Interviewer: What surface of the target does this nanobody cover?

Designer: It covers a patch of helices and loops on 2-isopropylmalate synthase from Schaalia cardiffensis, where hydrophobic side chains lie among charged ones. All structures and outcomes here are model predictions, so experiments might show something different.

Interviewer: The target sequence is: MGSIAELLGYSLTSEEPEDTHTRAQEDSDRIRETAMAAVLDETPLEPEAARANLRLVEDLDLDDLVLYAIIARIEHELHIQIPDASIGEWTTMEDLLTGVEAATR

The starting nanobody is: DVQLVESGGGLVQPGGSLRLSCAASGFTNSLYTRGWFRQAPGKEREFIGAISLLSGRTFYAVSVKGRFTISRDNSKNTLYLQMNSLRPEDTAVYYCAADEAYYIPPNLEFAYWGQGTLVTVSS

Here is the predicted structure of the unmutated complex.
């Protein structure tokens, strides 16, 4: 099935990040991608609709059960614990991503 | 407030090369998609290419694939467009754009735009 990108006349060419990254930057990239994968796996959100300003409750319709399933997956994959107080402060997708990153430090 | 400022435009001969820059400033932490568009006089705005800063994946219009390359320097919050093998039909005002989408959306709608930089390809 052709993608909408192909119908609009552009190609799906991926470039891997260049080796200008430090080890800390590579870990940060892996952390963000792990968190995003957890959200996409536990919700009906399509990658095409994922945006930094999406509200976790109002836009993604997350209840505590789904939210903590996402968190548990992230904590398992990254071998971290995310404080409940931090999770309670998150309102947007970007809050979630930055909060997960902060918890790894 | 987000600002995108393009630079690097100018006059170049056919077959030549030019590198455009787009410096982003302001609250840009959430702007994961960055792209380039162009508009020639009397024509509609045309998508050139874009990159997702989350995945590192790039996408290019068929008309420029193989000739244009998007790259970035995160430490300078700057996006680049390397244009090679330039042709007269590449003459246009080139615009940088950015959006909060994590992945390049199929409708190619971007929320933030620069003012443009003129590229003229002529003998």
């Amino acid at each position: 099935m052709g993608s909408i990108a192909e119908l609009l006349g552009y190609s799906l060419t991926s470039e891997e990040p260049e080796d200008t990254h430090t080890r800390a930057q590579e870990d940060s990239d892996r952390i963000r991608e792990t968190a995003m994968a957890a959200v996409l796996d536990e919700t009906p959100l399509e990658p095409e609709a994922a945006r930094a300003n999406l509200r976790l409750v109002e836009d993604l319709d997350l209840d505590d059960l789904v939210l903590y399933a996402i968190i548990a997956r992230i904590e398992h994959e990254l071998h971290i614990q995310i404080p409940d107080a931090s999770i309670g402060e998150w309102t947007t997708m970007e809050d979630l991503l930055t909060g997960v990153e902060a918890a790894t430090r | 407030d987000v600002q995108l400022v393009e630079s690097g435009g100018g006059l170049v001969q056919p077959g030549g090369s030019l590198r455009l820059s787009c410096a982003a400033s302001g609250f840009t932490n959430s702007l994961y998609t960055r792209g380039w568009f162009r508009q020639a006089p009397g024509k509609e705005r045309e998508f050139i290419g874009a990159i997702s800063l989350l995945s590192g994946r790039t996408f290019y219009a068929v008309s420029v694939k193989g000739r244009f390359t998007i790259s970035r320097d995160n430490s300078k919050n700057t996006l680049y467009l390397q244009m090679n093998s330039l042709r007269p039909e590449d003459t246009a005002v080139y615009y940088c754009a950015a959006d909060e989408a994590y992945y390049i959306p199929p409708n190619l709608e971007f929320a933030y735009w620069g003012q443009g930089t003129l590229v003229t390809v002529s003998s």

Numbering each chain sequentially, without an antibody scheme, where do they meet?

Designer: In the binder's CDR3 loop, Tyr102 and Tyr103 rest against target Met36 and Ala50, while Asp99 pairs with target Arg51. Tyr32 in CDR1 hydrogen-bonds to target Glu94, and Leu54 in CDR2 meets target Arg32 and Met36. The framework also touches the target's N-terminal stretch. This design is our reference until a better one replaces it.

Interviewer: What happens when the binder has arginine in place of Gly56 and tryptophan in place of Tyr103?

Designer: The modelled interaction gets weaker, so neither mutation is kept. Gly56 only grazes target Glu15, whereas Tyr103 lies against target Met36, Pro47 and Ala50. The variant cannot be placed reliably. Tryptophan may be too bulky, or CDR2 may miss its flexible glycine.

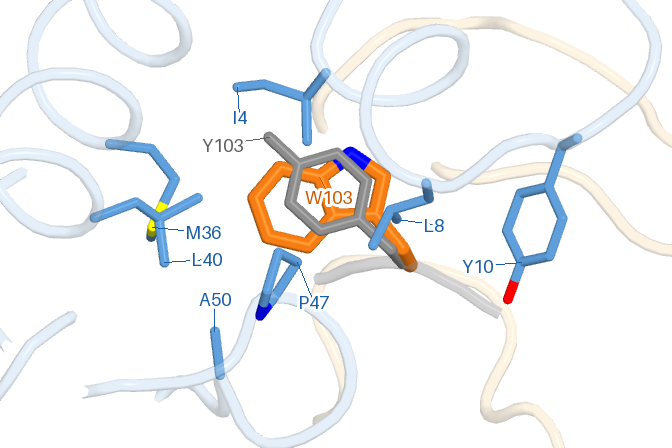
Tryptophan (orange, new) in place of Tyr103 (gray, old), with target residues in blue, including Met36, Pro47 and Ala50. Only one of the repeated predictions is pictured each time, with dashes for its possible hydrogen bonds; the description keeps to bonds found in a majority of the models.

Interviewer: And arginine in place of Ser55, with aspartate in place of Leu108?

Designer: That makes the modelled interaction much weaker, and the reference stands. Ser55 brushes target Glu33, and Leu108 sits against target Tyr10. Aspartate would plausibly suit that aromatic neighbour poorly, but without a dependable structure either mutation could be responsible.

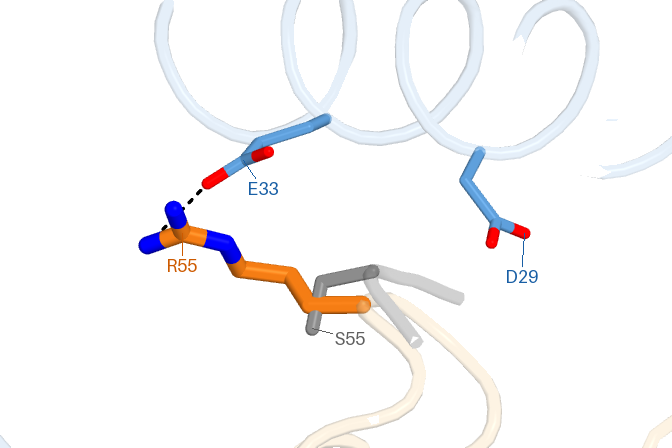
Arginine in place of Ser55, beside target Asp29 and Glu33.

Interviewer: What about isoleucine in place of Tyr102?

Designer: The modelled interaction gets stronger, and this design becomes the reference. Isoleucine keeps the packing against target Met36, Ala50, Arg51 and Ala52, and the backbone hydrogen bond to Ala50. It gives up tyrosine's reach to target Met93, Glu94 and Leu97. Meanwhile binder Tyr32, Leu54 and Tyr103 gain contacts with target Leu97, Glu33 and Leu40, respectively, so the shorter side chain may let its neighbours settle closer.

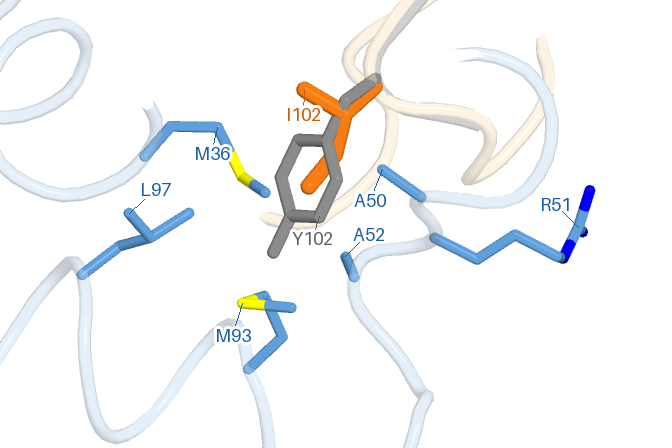
Isoleucine in place of Tyr102 near target Met36, Ala50 and Leu97, with the old binder laid onto the new pose.

Interviewer: Suppose we have asparagine in place of Ile102 and valine in place of Tyr103.

Designer: A much weaker modelled interaction results, and both are dropped. The original residues share the hydrophobic surface around target Met36 and Ala50. No trustworthy arrangement emerges for the variant, but a polar amide and a short valine probably cover that surface poorly.

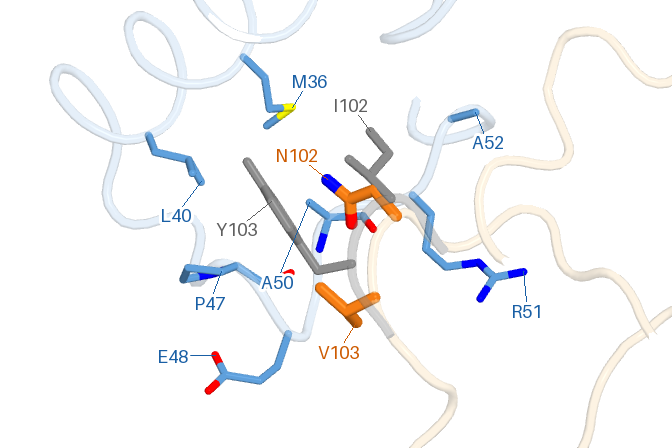
Asparagine in place of Ile102 and valine in place of Tyr103, laid onto the earlier pose near target Met36, Pro47 and Ala50.

Interviewer: How does asparagine in place of Ser52 fare alongside phenylalanine in place of Ile102?

Designer: The modelled interaction weakens sharply, leaving the reference as it is. Binder Ser52 has no consistent target contact, while Ile102 is central. The variant's position is uncertain, and because tyrosine fits at 102, ring size alone is a poor explanation.

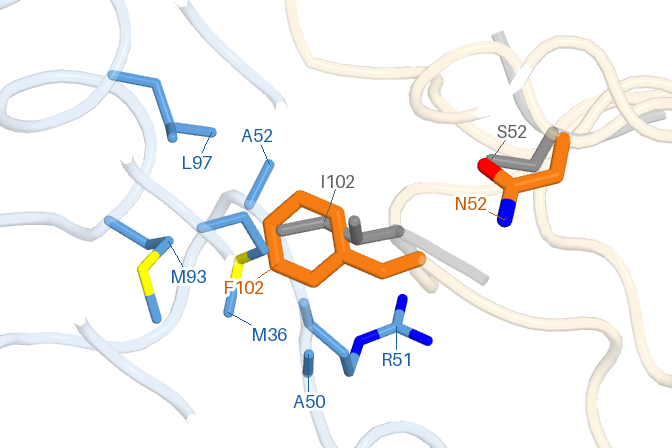
Phenylalanine in place of Ile102 and asparagine in place of Ser52, laid onto the earlier pose with target Met36, Ala50 and Met93.

Interviewer: What about glycine in place of both Ser30 and Asp99?

Designer: The modelled interaction is far weaker, so neither stays. Ser30 only skims target Ala52 and Glu94, but Asp99 forms a salt bridge with target Arg51. Losing that charge pair is a plausible cause, although the glycines could also loosen the loops, and there is no reliable structure to consult.

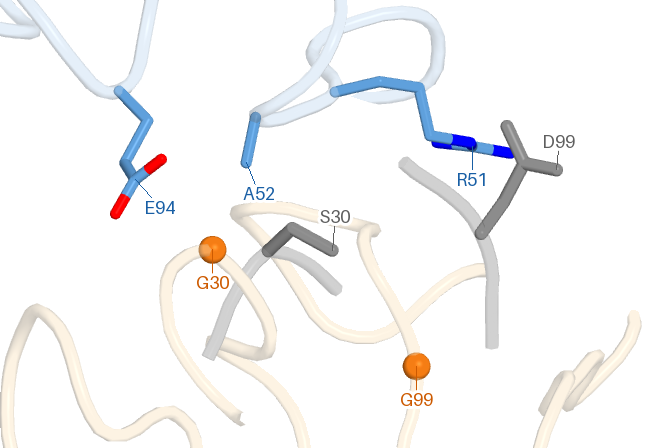
Glycine in place of Ser30 and Asp99, with target Arg51, Ala52 and Glu94.

Interviewer: And phenylalanine in place of Asn29, with serine in place of Arg57?

Designer: Together they make the modelled interaction stronger, and both enter the reference. Phe29 leans on target Glu94, which asparagine hardly reaches, and the binder shifts. Position 57 has no steady target contact in either design. The gain cannot be assigned to one mutation.

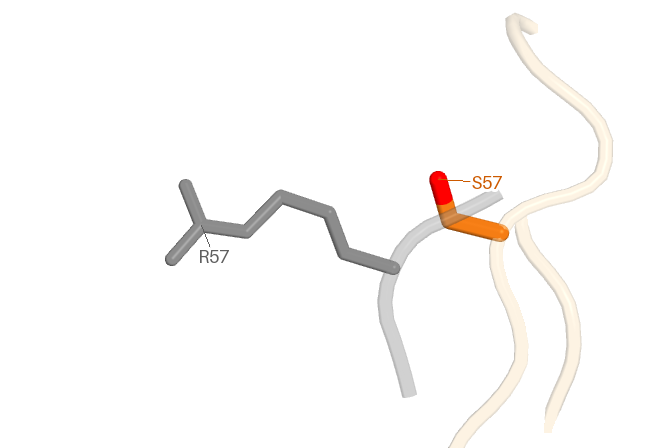
Serine in place of Arg57, with no target residue close enough to draw.

Interviewer: From there, what does lysine in place of Phe29 do?

Designer: It leaves the modelled interaction about the same, and Phe29 stays. Lysine only brushes target Arg32 and Glu94. As the binder moves, target Arg32 loses a backbone hydrogen bond involving binder Leu53, but also escapes the like charge of binder Arg72. Those effects may offset each other.

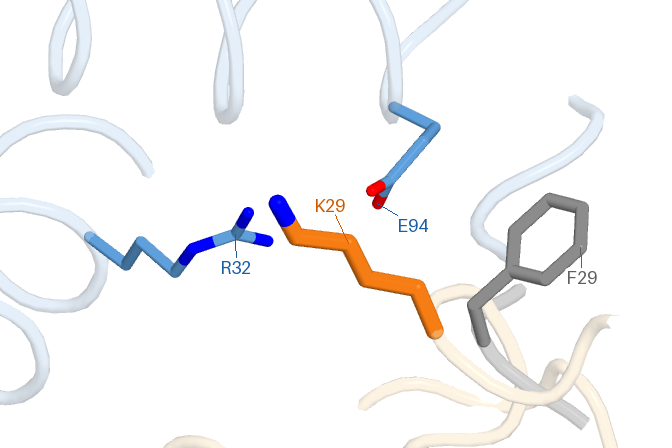
Lysine in place of Phe29, near target Arg32 and Glu94.

Interviewer: What about alanine in place of Tyr103?

Designer: The modelled interaction gets much weaker, so tyrosine is retained. Its ring spans target Met36, Leu40, Pro47 and Ala50, a surface that a methyl group could hardly cover. The variant finds no convincing placement, and this lone mutation ties the loss to position 103.

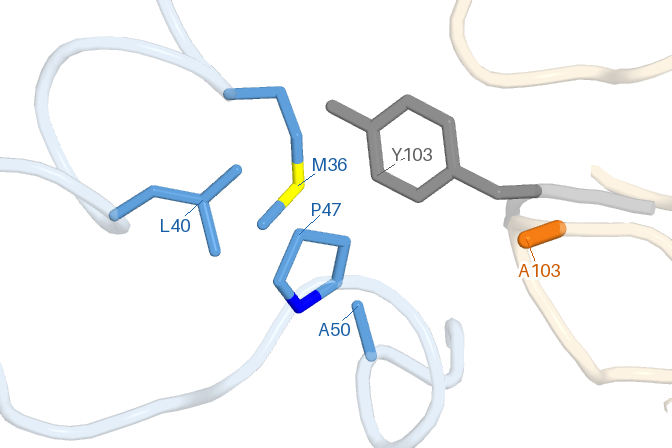
Alanine in place of Tyr103, laid onto the earlier pose beside target Met36, Leu40, Pro47 and Ala50.

Interviewer: And glutamine in place of Ile102?

Designer: Here too the modelled interaction is much weaker, and isoleucine remains. It nestles between target Met36 and the loop from Ala50 to Ala52. Glutamine's placement is unresolved, but burying an amide there probably costs hydrogen bonds to water without adequate replacements.

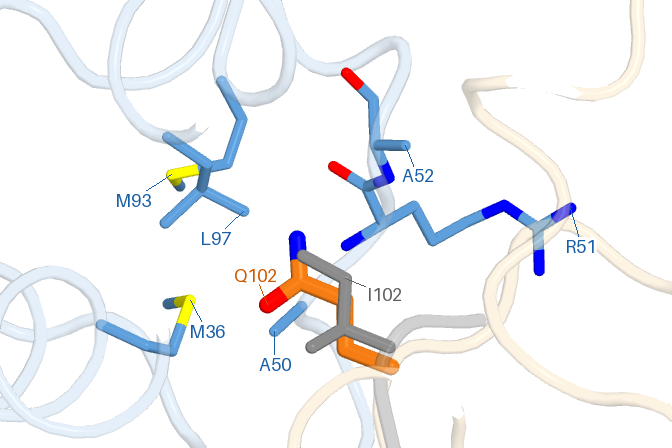
Glutamine in place of Ile102, laid onto the earlier pose near target Met36, Ala50 and Ala52.

Interviewer: How about valine in place of Leu54?

Designer: The modelled interaction hardly changes, and the reference keeps leucine. Valine still meets target Arg32 and Met36 but no longer Glu33. Binder Phe29 loses its packing on target Glu94, while binder Arg72 gains a backbone hydrogen bond with target Gln25. A smaller hydrophobic residue seems sufficient here.

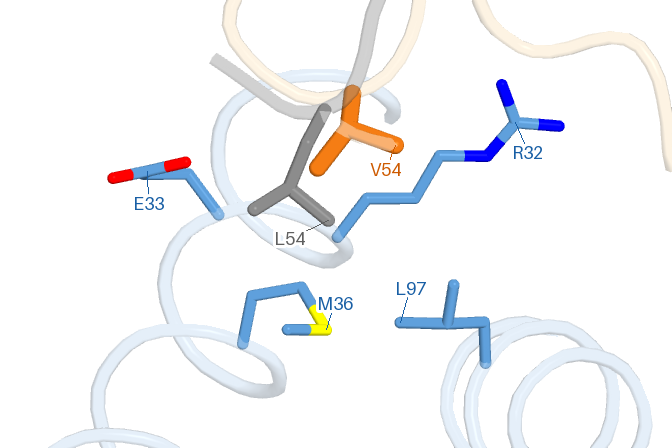
Valine in place of Leu54, with target Arg32, Glu33, Met36 and Leu97.

Interviewer: What follows from phenylalanine in place of Tyr103 and leucine in place of Ile104?

Designer: The modelled interaction gets weaker, and the pair is set aside. Phenylalanine keeps target Met36, Pro47 and Ala50 but trades Leu40 for Ile4. Leu104 reaches target Tyr10, where isoleucine has no steady partner, and binder Leu54 and Tyr60 also gain contacts. Tyrosine's hydroxyl or its fit against Leu40 may matter, though neither is isolated here.

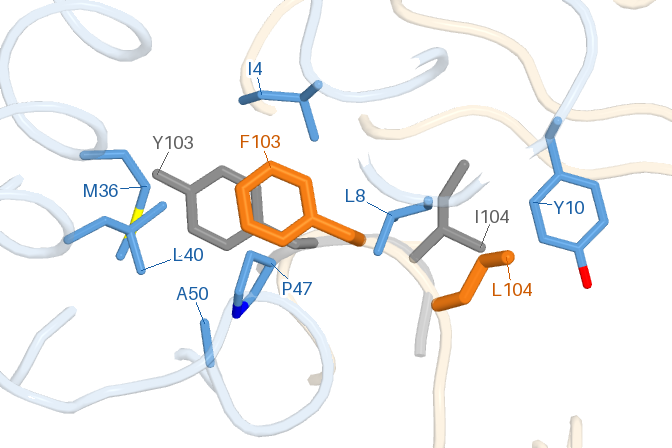
Phenylalanine in place of Tyr103 and leucine in place of Ile104 near target Ile4, Tyr10 and Leu40, with the old binder laid onto the new pose.

Interviewer: And glycine in place of Phe29, with serine in place of Ala101?

Designer: The modelled interaction holds roughly level, so the reference is unchanged. Glycine gives up the packing on target Glu94, while serine hydrogen-bonds to target Arg51, which alanine only grazes. Binder Arg72 and Asn74 add hydrogen bonds to target His21 and Gln25, respectively, without any evident net benefit.

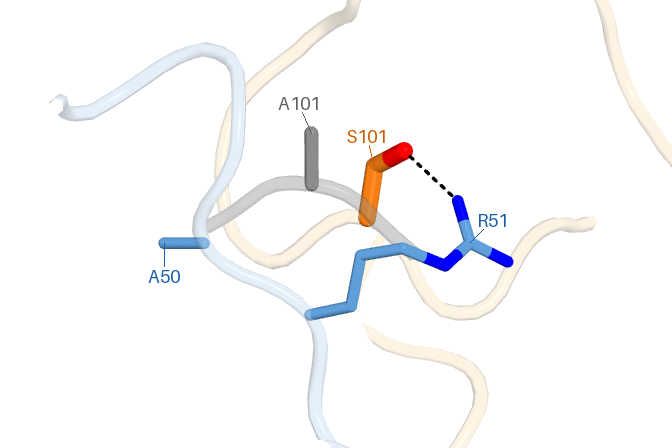
Serine in place of Ala101, beside target Ala50 and Arg51.

Interviewer: What about isoleucine in place of Thr28 and serine in place of Phe29?

Designer: A stronger modelled interaction makes this the new reference. Position 28 has no steady target contact either way, and Ser29 scarcely reaches target Glu94. Binder Arg72 is no longer close to target Arg32, perhaps easing repulsion, while binder Leu53 and Glu100 lose hydrogen bonding. Since Lys29 separates those arginines too, without a gain, the contacts leave this result unexplained.

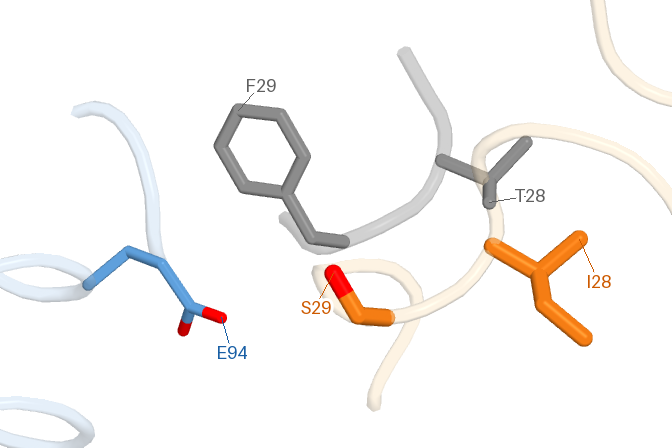
Serine in place of Phe29 and isoleucine in place of Thr28, with target Glu94.

Interviewer: Suppose we have isoleucine in place of Ser30 and histidine in place of Tyr103.

Designer: The modelled interaction becomes far weaker, and neither is carried forward. No clear binding arrangement emerges. Smaller, more polar histidine may poorly cover tyrosine's patch around target Met36 and Leu40, though isoleucine could also crowd the spot beside target Ala52 and Glu94.

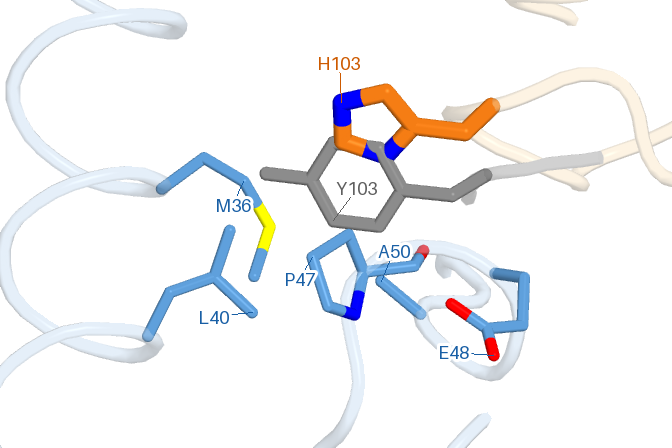
Histidine in place of Tyr103, near target Met36, Leu40, Pro47 and Ala50.

Interviewer: And phenylalanine in place of Leu54, with tyrosine in place of Ile102?

Designer: There is little difference in the modelled interaction, so the reference stays. Tyr102 regains target Met93 and Leu97 and its hydrogen bonding to Glu94, and Phe54 also reaches Leu97. However, the binder shifts: its Tyr32 loses target Leu97, and its Tyr103 loses target Leu40 and Ala50. The larger rings appear to gain contacts at their neighbours' expense.

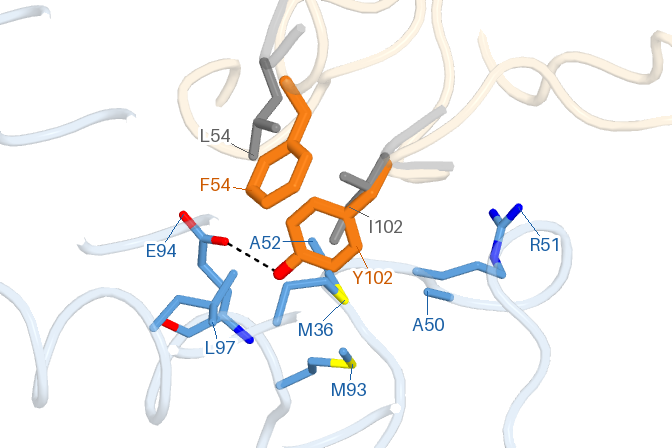
Tyrosine in place of Ile102 and phenylalanine in place of Leu54 near target Met36, Glu94 and Leu97, with the old binder laid onto the new pose.

Interviewer: What does isoleucine in place of Ala101 do?

Designer: It makes the modelled interaction much weaker, so alanine stays. Where alanine lightly touches target Ala50 and Arg51, isoleucine presses on Arg51 and the binder moves. The framework gains contacts with target Tyr10 and Ser11, but binder Tyr32 loses its hydrogen bond to target Glu94. The bulk may push the binder out of its seat.

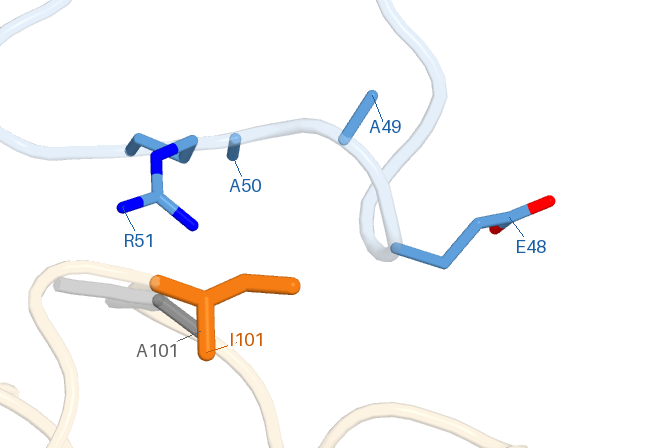
Isoleucine in place of Ala101 near target Ala50 and Arg51, with the old binder laid onto the new pose.

Interviewer: Which design comes out best overall?

Designer: The one with isoleucine in place of Thr28 and Tyr102, and serine in place of Asn29 and Arg57. Its modelled interaction is much stronger than the starting design's, with moderate confidence in the predicted interface.

Its sequence is: DVQLVESGGGLVQPGGSLRLSCAASGFISSLYTRGWFRQAPGKEREFIGAISLLSGSTFYAVSVKGRFTISRDNSKNTLYLQMNSLRPEDTAVYYCAADEAIYIPPNLEFAYWGQGTLVTVSS

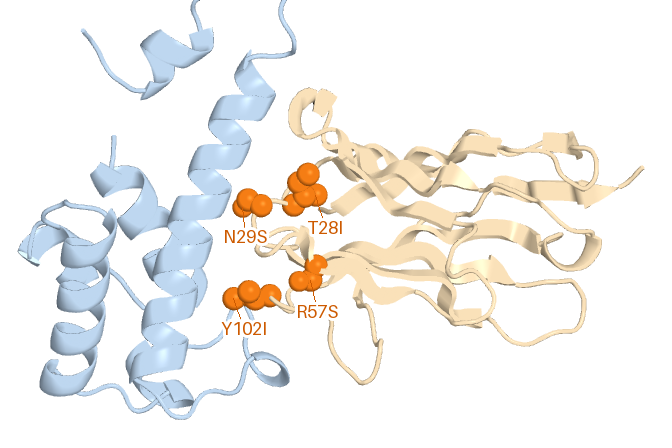
The whole final complex, with the target pale blue, the binder pale orange and side chains that differ from the start as orange spheres.

Interviewer: So what does this target want from a binder?

Designer: The predictions favor hydrophobic cover from CDR3 over target Met36 and Ala50, with isoleucine at 102 and tyrosine at 103. Around that core, binder Asp99 and Arg72 form salt bridges with target Arg51 and Asp29, respectively, Glu100 hydrogen-bonds to target Ala52 and Asn53, and Tyr32 to target Glu94, although no mutation isolates those roles.

They also favor a small residue at binder position 101 and a hydrophobic one at 54, while 29 accepts varied side chains. They argue against polar residues at 102, shrinking 103 and adding bulk at 101, and more tentatively against other rings at 103 or removing the charge at 99.